# Shaping a minibinder against a CBS domain-containing protein

Our target was a CBS domain-containing protein from Eubacteriales, or possibly one domain of it: MNISFFLKPKVEVSYLTESCPVQKAIDDMLHSGFTAIPVVDAKGKYAGTITEGDFLRLVLHYPKENLEQLTVGQVELRVHHRSVSIDARMEDMVDLVTMQNFVPVVDGRGIFCGIVTRRDVITYLCKQLGN

Our starting design was a minibinder of 94 residues: GKEERKELIKLLQMVLYGFIKFGEDVIKKEEEFKKKSPKNIKLMKEFKEIFKEMKPKFKFFAENPGIPPTPEEIKEIDSKSKRMEELKNEMKKN

Backbone model:
């Protein structure tokens, strides 16, 4: 079974670019209720995951004026979720689904295509077996 | 057909037993996490409480694929597994 069936495509995913101002990224995270958001670089490649902990460290160690000058790409990201190829099979992703809330999906060039969420995988499998 | 159903059962079991392995692996590192920071004592306590609650549920559904979790139970599995991951990540950062 190919993972593309479960793909939440990039257009449906909340993600940040490295060029995003830190202030905007903080606001987006606070309004969304998410505690972790994928980050992509200028070429669209998956670059890591930014978290509330990353922002907390910035706020505690940087004056507000300096924070206004920062972009997401200048932040040391401590989380880098393991990704899978868009051509991967479900068997290749199962371990990641148990360890990560979401699995970033990339193409052969590393371009971020979207995510697969733990909830979507479990919901599908249970629905199919319950019928 | 039957072959497709066997594949789906196998995938579900791998996911559910994977949650059990994840929880057990984190708990095996309890002393390592506590040595890193006193803040991890409280976080480990919460992790163990959630895992104690959820482990028998993960095992039940893995062993009984003909009795699938309800939508409410899937929501619980998702939210509790997410909280366990968050706790582990926080302990690792501290």
């Amino acid at each position: 079974m190919n993972i593309s069936f479960f793909l939440k495509p990039k257009v449906e995913v909340s993600y940040l670019t490295e060029s995003c101002p830190v202030q905007k990224a903080i606001d987006d995270m606070l309004h969304s209720g998410f505690t972790a958001i994928p980050v992509v670089d200028a070429k669209g490649k998956y670059a890591g995951t930014i978290t509330e902990g990353d922002f907390l460290r910035l706020v505690l160690h940087y004056p507000k004026e300096n924070l206004e000058q920062l972009t997401v790409g200048q932040v040391e990201l401590r989380v880098h979720h393991r990704s899978v190829s868009i051509d991967a099979r479900m068997e290749d992703m199962v371990d990641l689904v148990t360890m990560q809330n979401f699995v970033p999906v990339v193409d052969g060039r590393g371009i971020f295509c979207g995510i697969v969420t733990r909830r979507d995988v479990i919901t599908y499998l249970c629905k199919q077996l319950g019928n | 057909g039957k072959e497709e159903r066997k594949e789906l059962i196998k995938l579900l079991q791998m996911v559910l037993y994977g949650f059990i392995k994840f929880g057990e692996d984190v708990i095996k590192k309890e002393e390592e996490f506590k040595k890193k920071s006193p803040k991890n004592i409280k976080l480990m306590k919460e992790f163990k409480e959630i895992f104690k609650e959820m482990k028998p549920k993960f095992k039940f559904f893995a062993e009984n694929p003909g009795i699938p979790p309800t939508p409410e139970e899937i929501k619980e599995i998702d939210s509790k597994s997410k909280r366990m991951e968050e706790l582990k990540n926080e302990m690792k950062k501290n």

Let's look at the site. The binder's helix 1 lay across a largely hydrophobic surface formed by target M90, V94, T98, I122, L125, C126 and L129. Helix 3 reached from that surface to a more polar region around target Q100, N101, R118 and R119.

The structures and binding changes you will meet are a computational model's predictions, not observations. Each variant was made by mutating the best binder so far, which we will call the template, and was compared with it.

## 1. V15Y+I74E

In helix 1, V15 rested against target V94 and I122, while I74 in helix 3 touched target I122, T123 and C126. With both mutated, predicted affinity was about the same, and the template stayed. The variant could not be placed reliably on the target, however, so this was weak evidence that either position tolerated its new side chain.

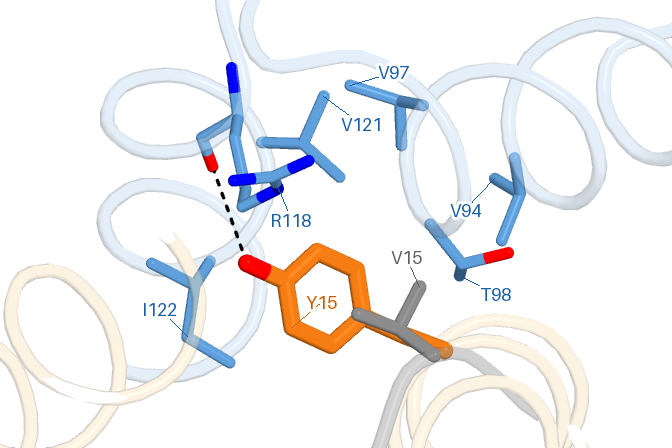
V15Y, with the old side chain in gray, the new one in orange, and target residues including V94, T98 and I122 in blue. The close-ups each come from a single predicted structure, whose polar contacts are dashed; a bond that most other predictions lack is treated as absent in the text.

## 2. L12Q+P68E+E85L

L12 lay against target L125, C126 and L129, and the loop residue P68 against target C126 and G130. On helix 3, E85 touched target Q100, hydrogen-bonded to the N101 backbone and formed a salt bridge with R118. The variant was a poorer predicted binder and was set aside. No dependable bound structure emerged. Putting polar glutamine into a hydrophobic patch may have been costly, but we cannot separate the three mutations.

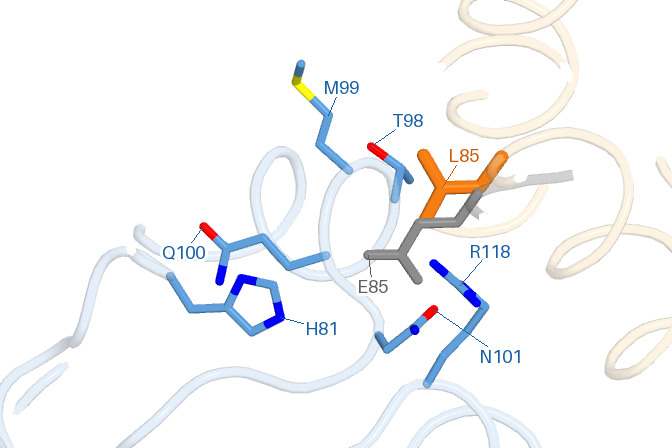
E85L beside target M99, Q100, N101 and R118.

## 3. E7Q

E7, early in helix 1, sat near another negative charge, target E91. Neutralizing it left predicted binding essentially unchanged, so the template kept glutamate. Q7 only grazed E91, which also gained a contact with binder M14. Any repulsion between the two acids was probably minor.

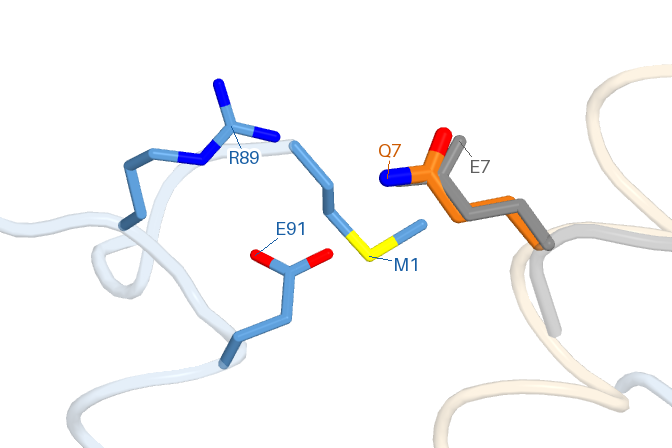
E7Q with target M1, R89 and E91.

## 4. L12F

Here L12, the helix 1 neighbor of target L125, C126 and L129, became aromatic. There was no clear predicted gain or loss, and leucine stayed. F12 touched the same residues. Elsewhere, binder F22 and E85 reached target M99, while binder L8 and V15 lost contact with target L129 and I122, respectively. The larger ring seems to have traded some packing for other packing.

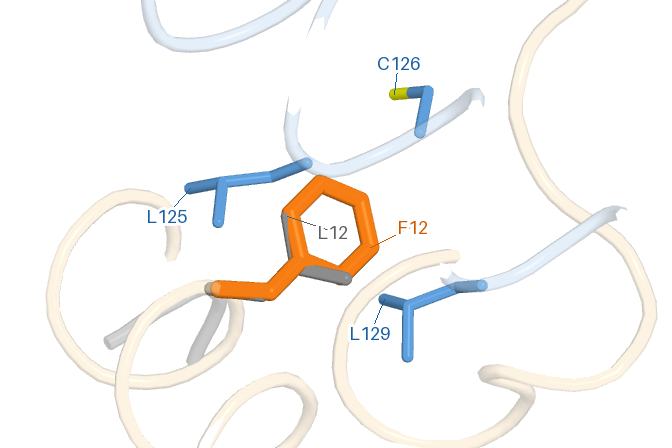
L12F with target L125, C126 and L129.

## 5. K75E

K75 on helix 3 made only glancing contact with target R119. When its charge was reversed, predicted affinity rose, and this variant became the template. E75 formed a salt bridge with R119. Along helix 1, L8 gained target L125, while M14 touched target E91 and K10 formed a salt bridge with it. Notice that charge reversal does two things: the benefit could have come from removing a positive charge near arginine, whether or not the new attraction mattered.

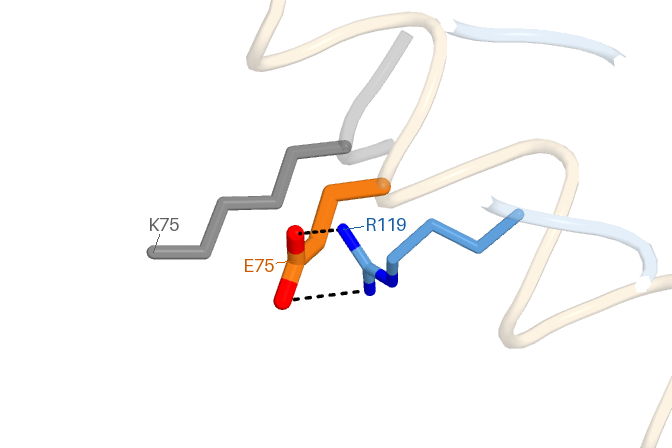
K75E and target R119.

## 6. G18L

G18 in helix 1, having no side chain, scarcely met target T98. Leucine there was predicted to impair binding and was not kept. The variant's position on the target was uncertain, so we have no contacts to consult. One plausible reading is that glycine let the helix approach closely, leaving too little room for leucine.

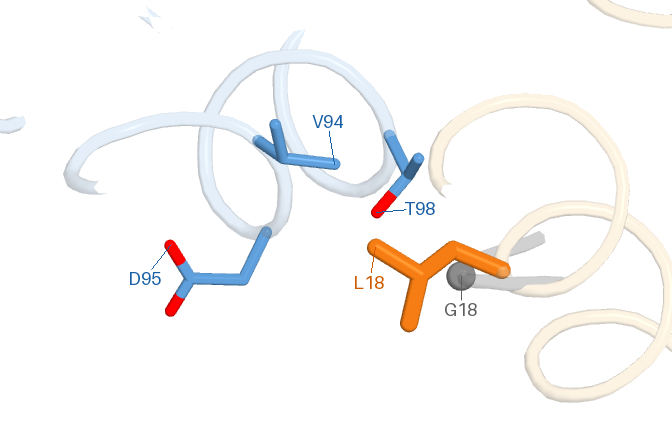
G18L near target V94, D95 and T98.

## 7. K93N

Near the end of helix 3, K93 leaned on target R78 and sat close to target R57. The asparagine variant was a better predicted binder and took over as the template. N93 still touched R78, but the like-charge pairing with R57 was gone. Taking a positive charge away from these arginines probably relieved repulsion.

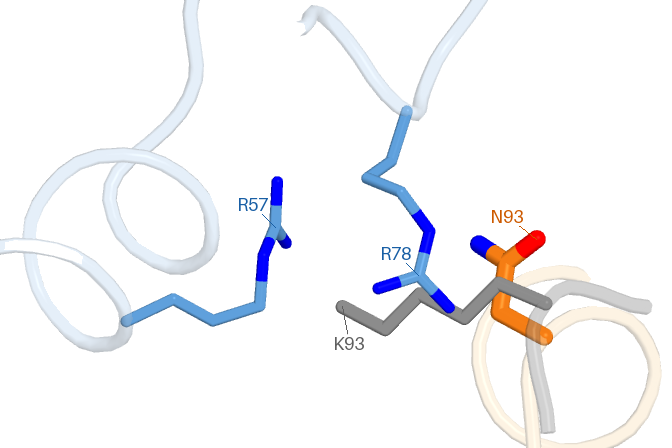
K93N with target R57 and R78.

## 8. N93S

That same N93, resting on target R78, was then shortened to serine. Predicted affinity held steady, and asparagine remained. S93 hardly reached R78, which suggests that being rid of lysine mattered more than the packing of its replacement.

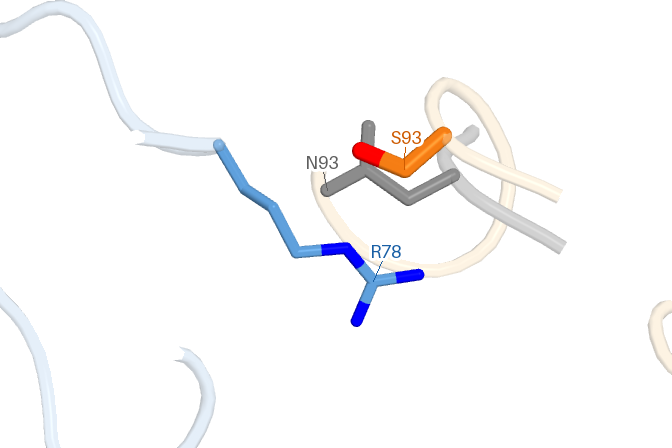
N93S and target R78.

## 9. I74Q+E85V

In this template, I74 touched target I122, and E85 still engaged target Q100, the N101 backbone and R118. Together, these helix 3 mutations gave a predicted gain, and both were carried forward.

Q74 hydrogen-bonded to target T123, while V85 gave up the salt bridge and settled against target M99 and N101. Binder L8 reached target M1, and binder K82 gained a backbone hydrogen bond to N101, although other contacts, including the bridge from binder K10 to target E91, were lost. A compact nonpolar side chain may have suited the surface by M99, but this comparison alone could credit neither mutation.

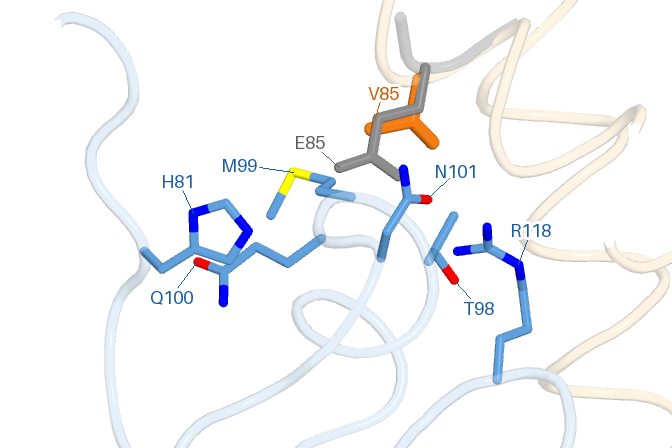
E85V beside target M99, Q100, N101 and R118.

## 10. L8M+I9M

Back on helix 1, L8 touched target M1, L125, Q128 and L129, and I9 also met L129. Methionine at both positions made little difference to predicted binding, and the pair was not adopted. Each kept its predecessor's partners, so this patch apparently accepted flexible hydrophobic side chains as readily as branched ones.

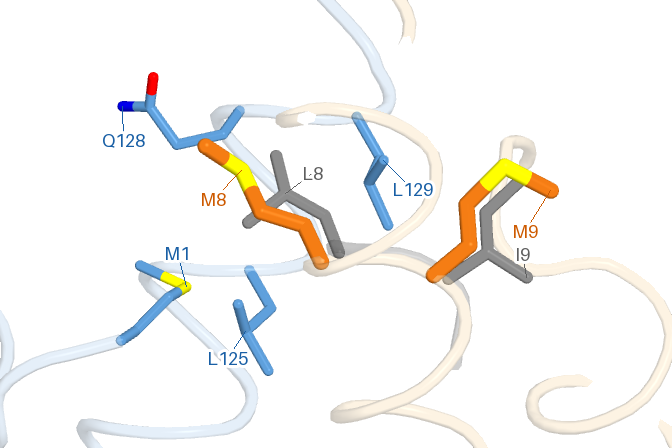
L8M+I9M with target M1, L125, Q128 and L129.

## 11. E75V

E75 held a salt bridge to target R119 and was now replaced by valine. The variant was a comparable predicted binder, leaving the template as it was. V75 merely brushed R119. Losing the bridge at no evident cost suggests that the earlier gain came mainly from removing lysine.

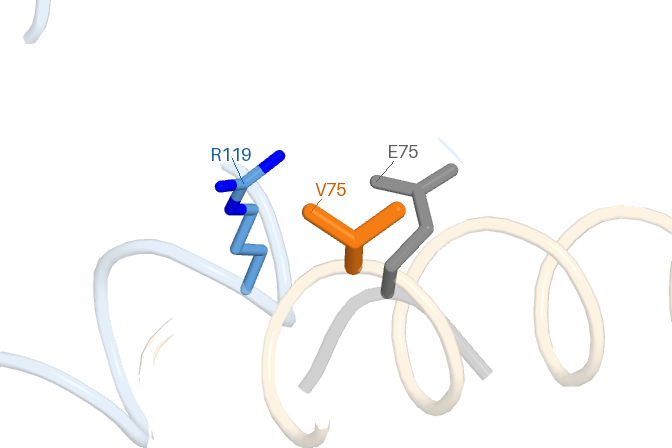
E75V and target R119.

## 12. K82D

K82, in the middle of helix 3, lay against target N101 and made a backbone hydrogen bond to it. With aspartate, predicted affinity fell, so lysine stayed. D82 lost that hydrogen bond but still touched N101 and formed a salt bridge with target R118. Binder L11 also lost contact with target E91. These contacts do not clearly explain the result, and they remind us that a new salt bridge guarantees nothing.

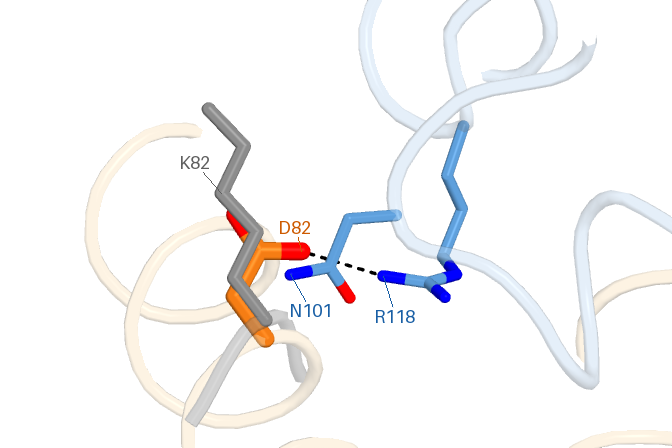
K82D with target N101 and R118.

## 13. E75Q

Next, E75, the salt-bridge partner of target R119, became its neutral amide. Predicted binding was much as before, and glutamate was retained. Q75 hydrogen-bonded to R119. With glutamate, valine and glutamine all faring alike, the simplest inference is that this position mostly needed to avoid a positive charge.

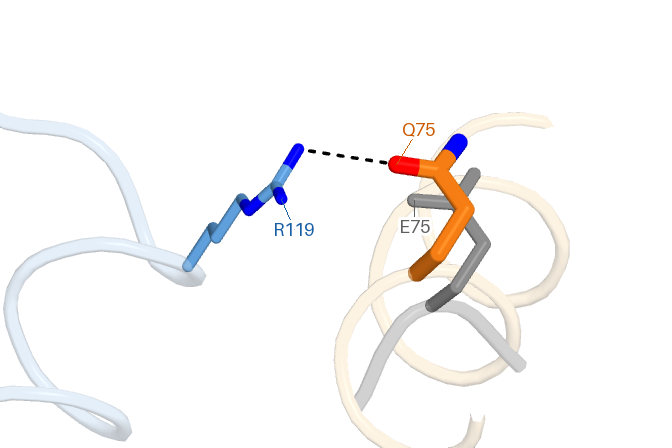
E75Q and target R119.

## 14. F19D+E86N

F19 in helix 1 pressed against target T98 and R118, and E86 in helix 3 hydrogen-bonded to target T35. This pair of mutations brought a large predicted loss and was discarded. No trustworthy arrangement of the complex was found. Replacing an interface ring with a short, charged group that is costly to bury seems a likely cause, though E86N may have contributed.

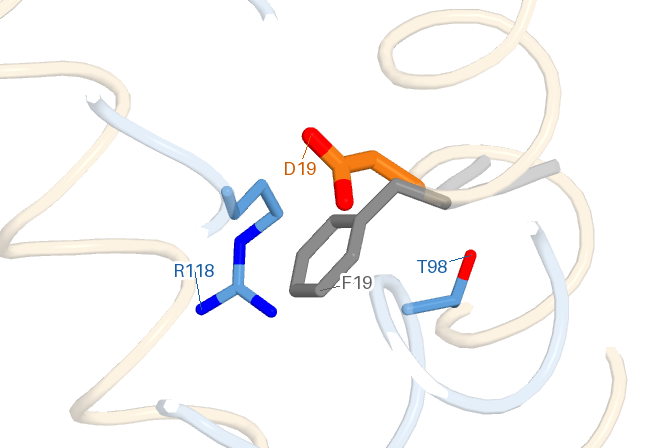
F19D near target T98 and R118, with the variant superimposed on the template's pose.

## 15. I9L

I9 on helix 1 touched target L129. Exchanging it for its isomer leucine was predicted to be roughly neutral for binding, and the template was unchanged. L9 kept the contact, and binder P65 also reached L129. As with methionine, the exact shape of the hydrophobic group seemed unimportant.

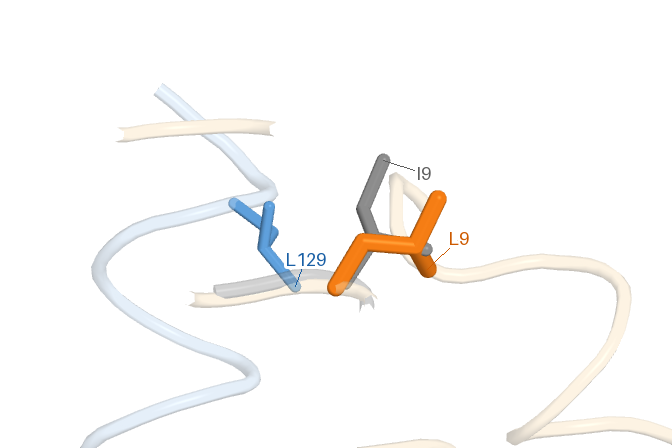
I9L and target L129.

## 16. F19L+K82N+E86D

Recall that F19 touched target T98 and R118, K82 engaged target N101, and E86 hydrogen-bonded to target T35. Mutating all three was predicted to improve binding, and the variant became the template.

L19 kept the ring's partners, N82 hydrogen-bonded to R118, and the shorter D86 hydrogen-bonded to both T35 and N101. Binder F22 and S81 also gained contacts with target M99 and R118, respectively. Leucine preserved the nonpolar character that aspartate had removed at position 19, and the shorter polar residues may have fitted their neighbors better. The credit belongs to the combination.

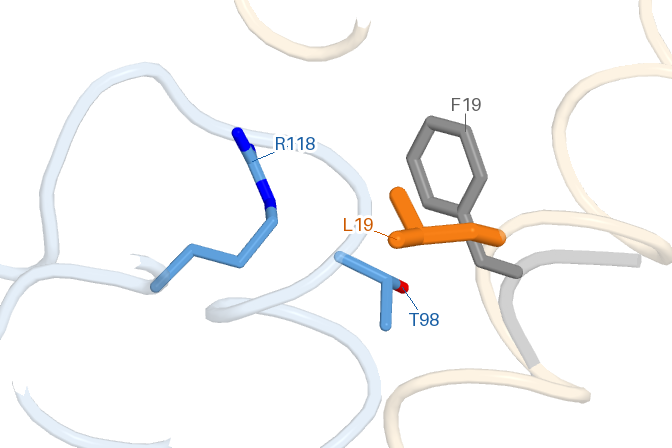
F19L with target T98 and R118.

## 17. Q74I

By now, Q74 only skimmed target I122 and T123. Restoring the original isoleucine raised predicted affinity, and the mutation was kept. I74 nestled against target R119 and I122. Nearby, binder D78 gained a salt bridge to target R118 and backbone-mediated hydrogen bonds with R118 and R119, while binder S81 lost a hydrogen bond to R118.

Hydrophobic packing probably seated helix 3 better. This also hints that E85V drove the gain in variant 9, although the surroundings had changed since then.

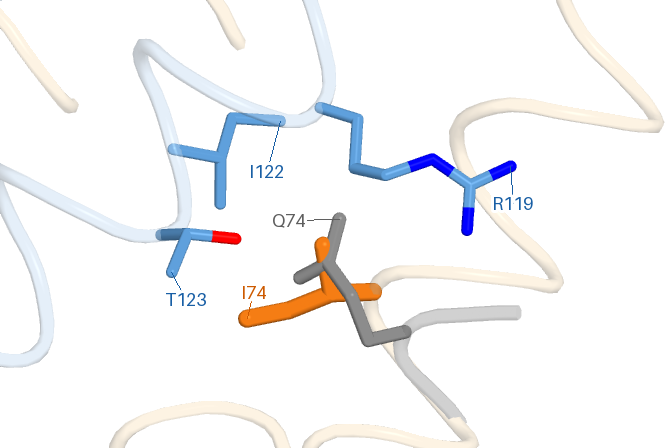
Q74I with target R119, I122 and T123.

## 18. L11Y

L11 in helix 1 sat among target M1, M90, E91 and L125. Tyrosine left predicted affinity about level and was not carried forward. Y11 kept those neighbors and hydrogen-bonded to E91, which also formed a salt bridge with binder K10. Meanwhile, binder L12 lost target L125, and binder N93 lost a hydrogen bond to the backbone of target R78. These changes may have cancelled out.

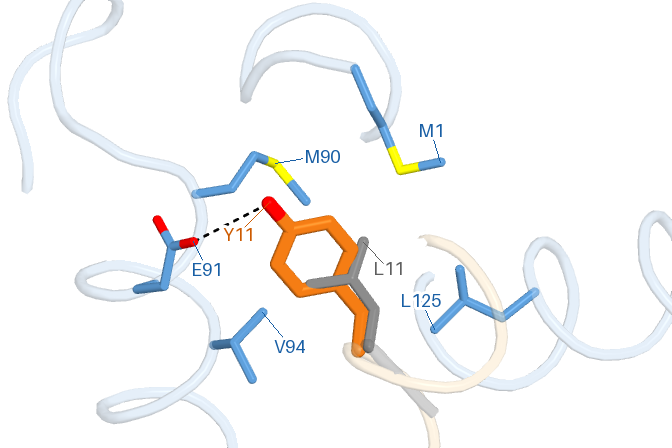
L11Y among target M1, M90, E91, V94 and L125.

## 19. D86W+N89Q

On helix 3, D86 hydrogen-bonded to target T35 and N101, and N89 touched target V79. The double mutant was a poorer predicted binder, so the template stood. Q89 still met V79, but W86 found no consistent partner. Binder I74 also lost target R119, and binder D78 lost its backbone hydrogen bond to target R118. Losing the polar contacts at position 86 is the likelier cause, although neither mutation was tested alone.

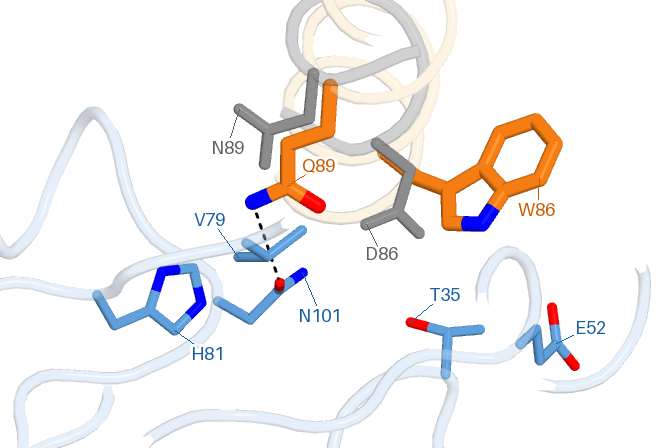
D86W+N89Q with target T35, E52, V79, H81 and N101.

## What this target wants from a binder

The best design was variant 17, a far better predicted binder than the start. It carried F19L+K75E+K82N+E85V+E86D+K93N, with I74 restored.

Here is its sequence: GKEERKELIKLLQMVLYGLIKFGEDVIKKEEEFKKKSPKNIKLMKEFKEIFKEMKPKFKFFAENPGIPPTPEEIEEIDSKSNRMVDLKNEMKNN

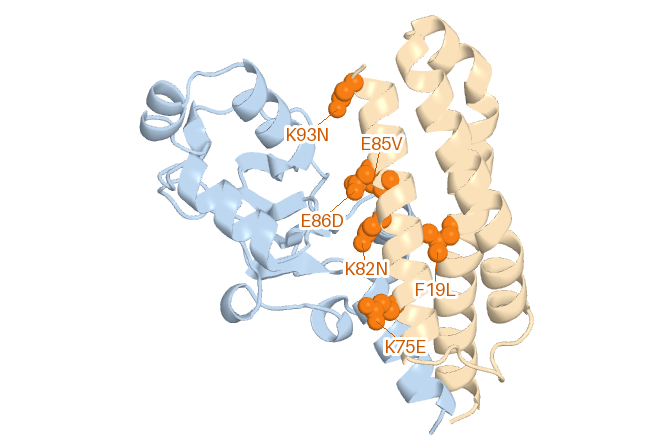
The whole final complex, with the target in pale blue, the binder in pale orange, and side chains that differ from the start as orange spheres.

So what should you take away? On helix 1, the predictions favored a hydrophobic face, with positions 8, 9, 11, 12, 14, 15, 19 and 22 covering the target from M90 to M99 and from R118 to L129. Positions 8, 9, 11 and 12 accepted other hydrophobic or aromatic residues without a predicted gain. The binder's loop added P68 and P69 against target C126.

On helix 3, the predictions favored nonpolar side chains at 74, against target I122, and at 85, against target M99. Short polar residues served the rest: binder D78 and N82 engaged target R118, and binder D86 linked target T35 and N101. Remember that the residues at 19, 82, 85 and 86 were adopted only in combinations.

The predictions argued against positive charge at binder positions 75 and 93, both near target arginines, and against bulk at 18 and aspartate at 82. Less directly, they disfavored aspartate at 19 and tryptophan at 86. On this target, removing a lysine from beside an arginine looked like a more dependable route to predicted affinity than adding a salt bridge.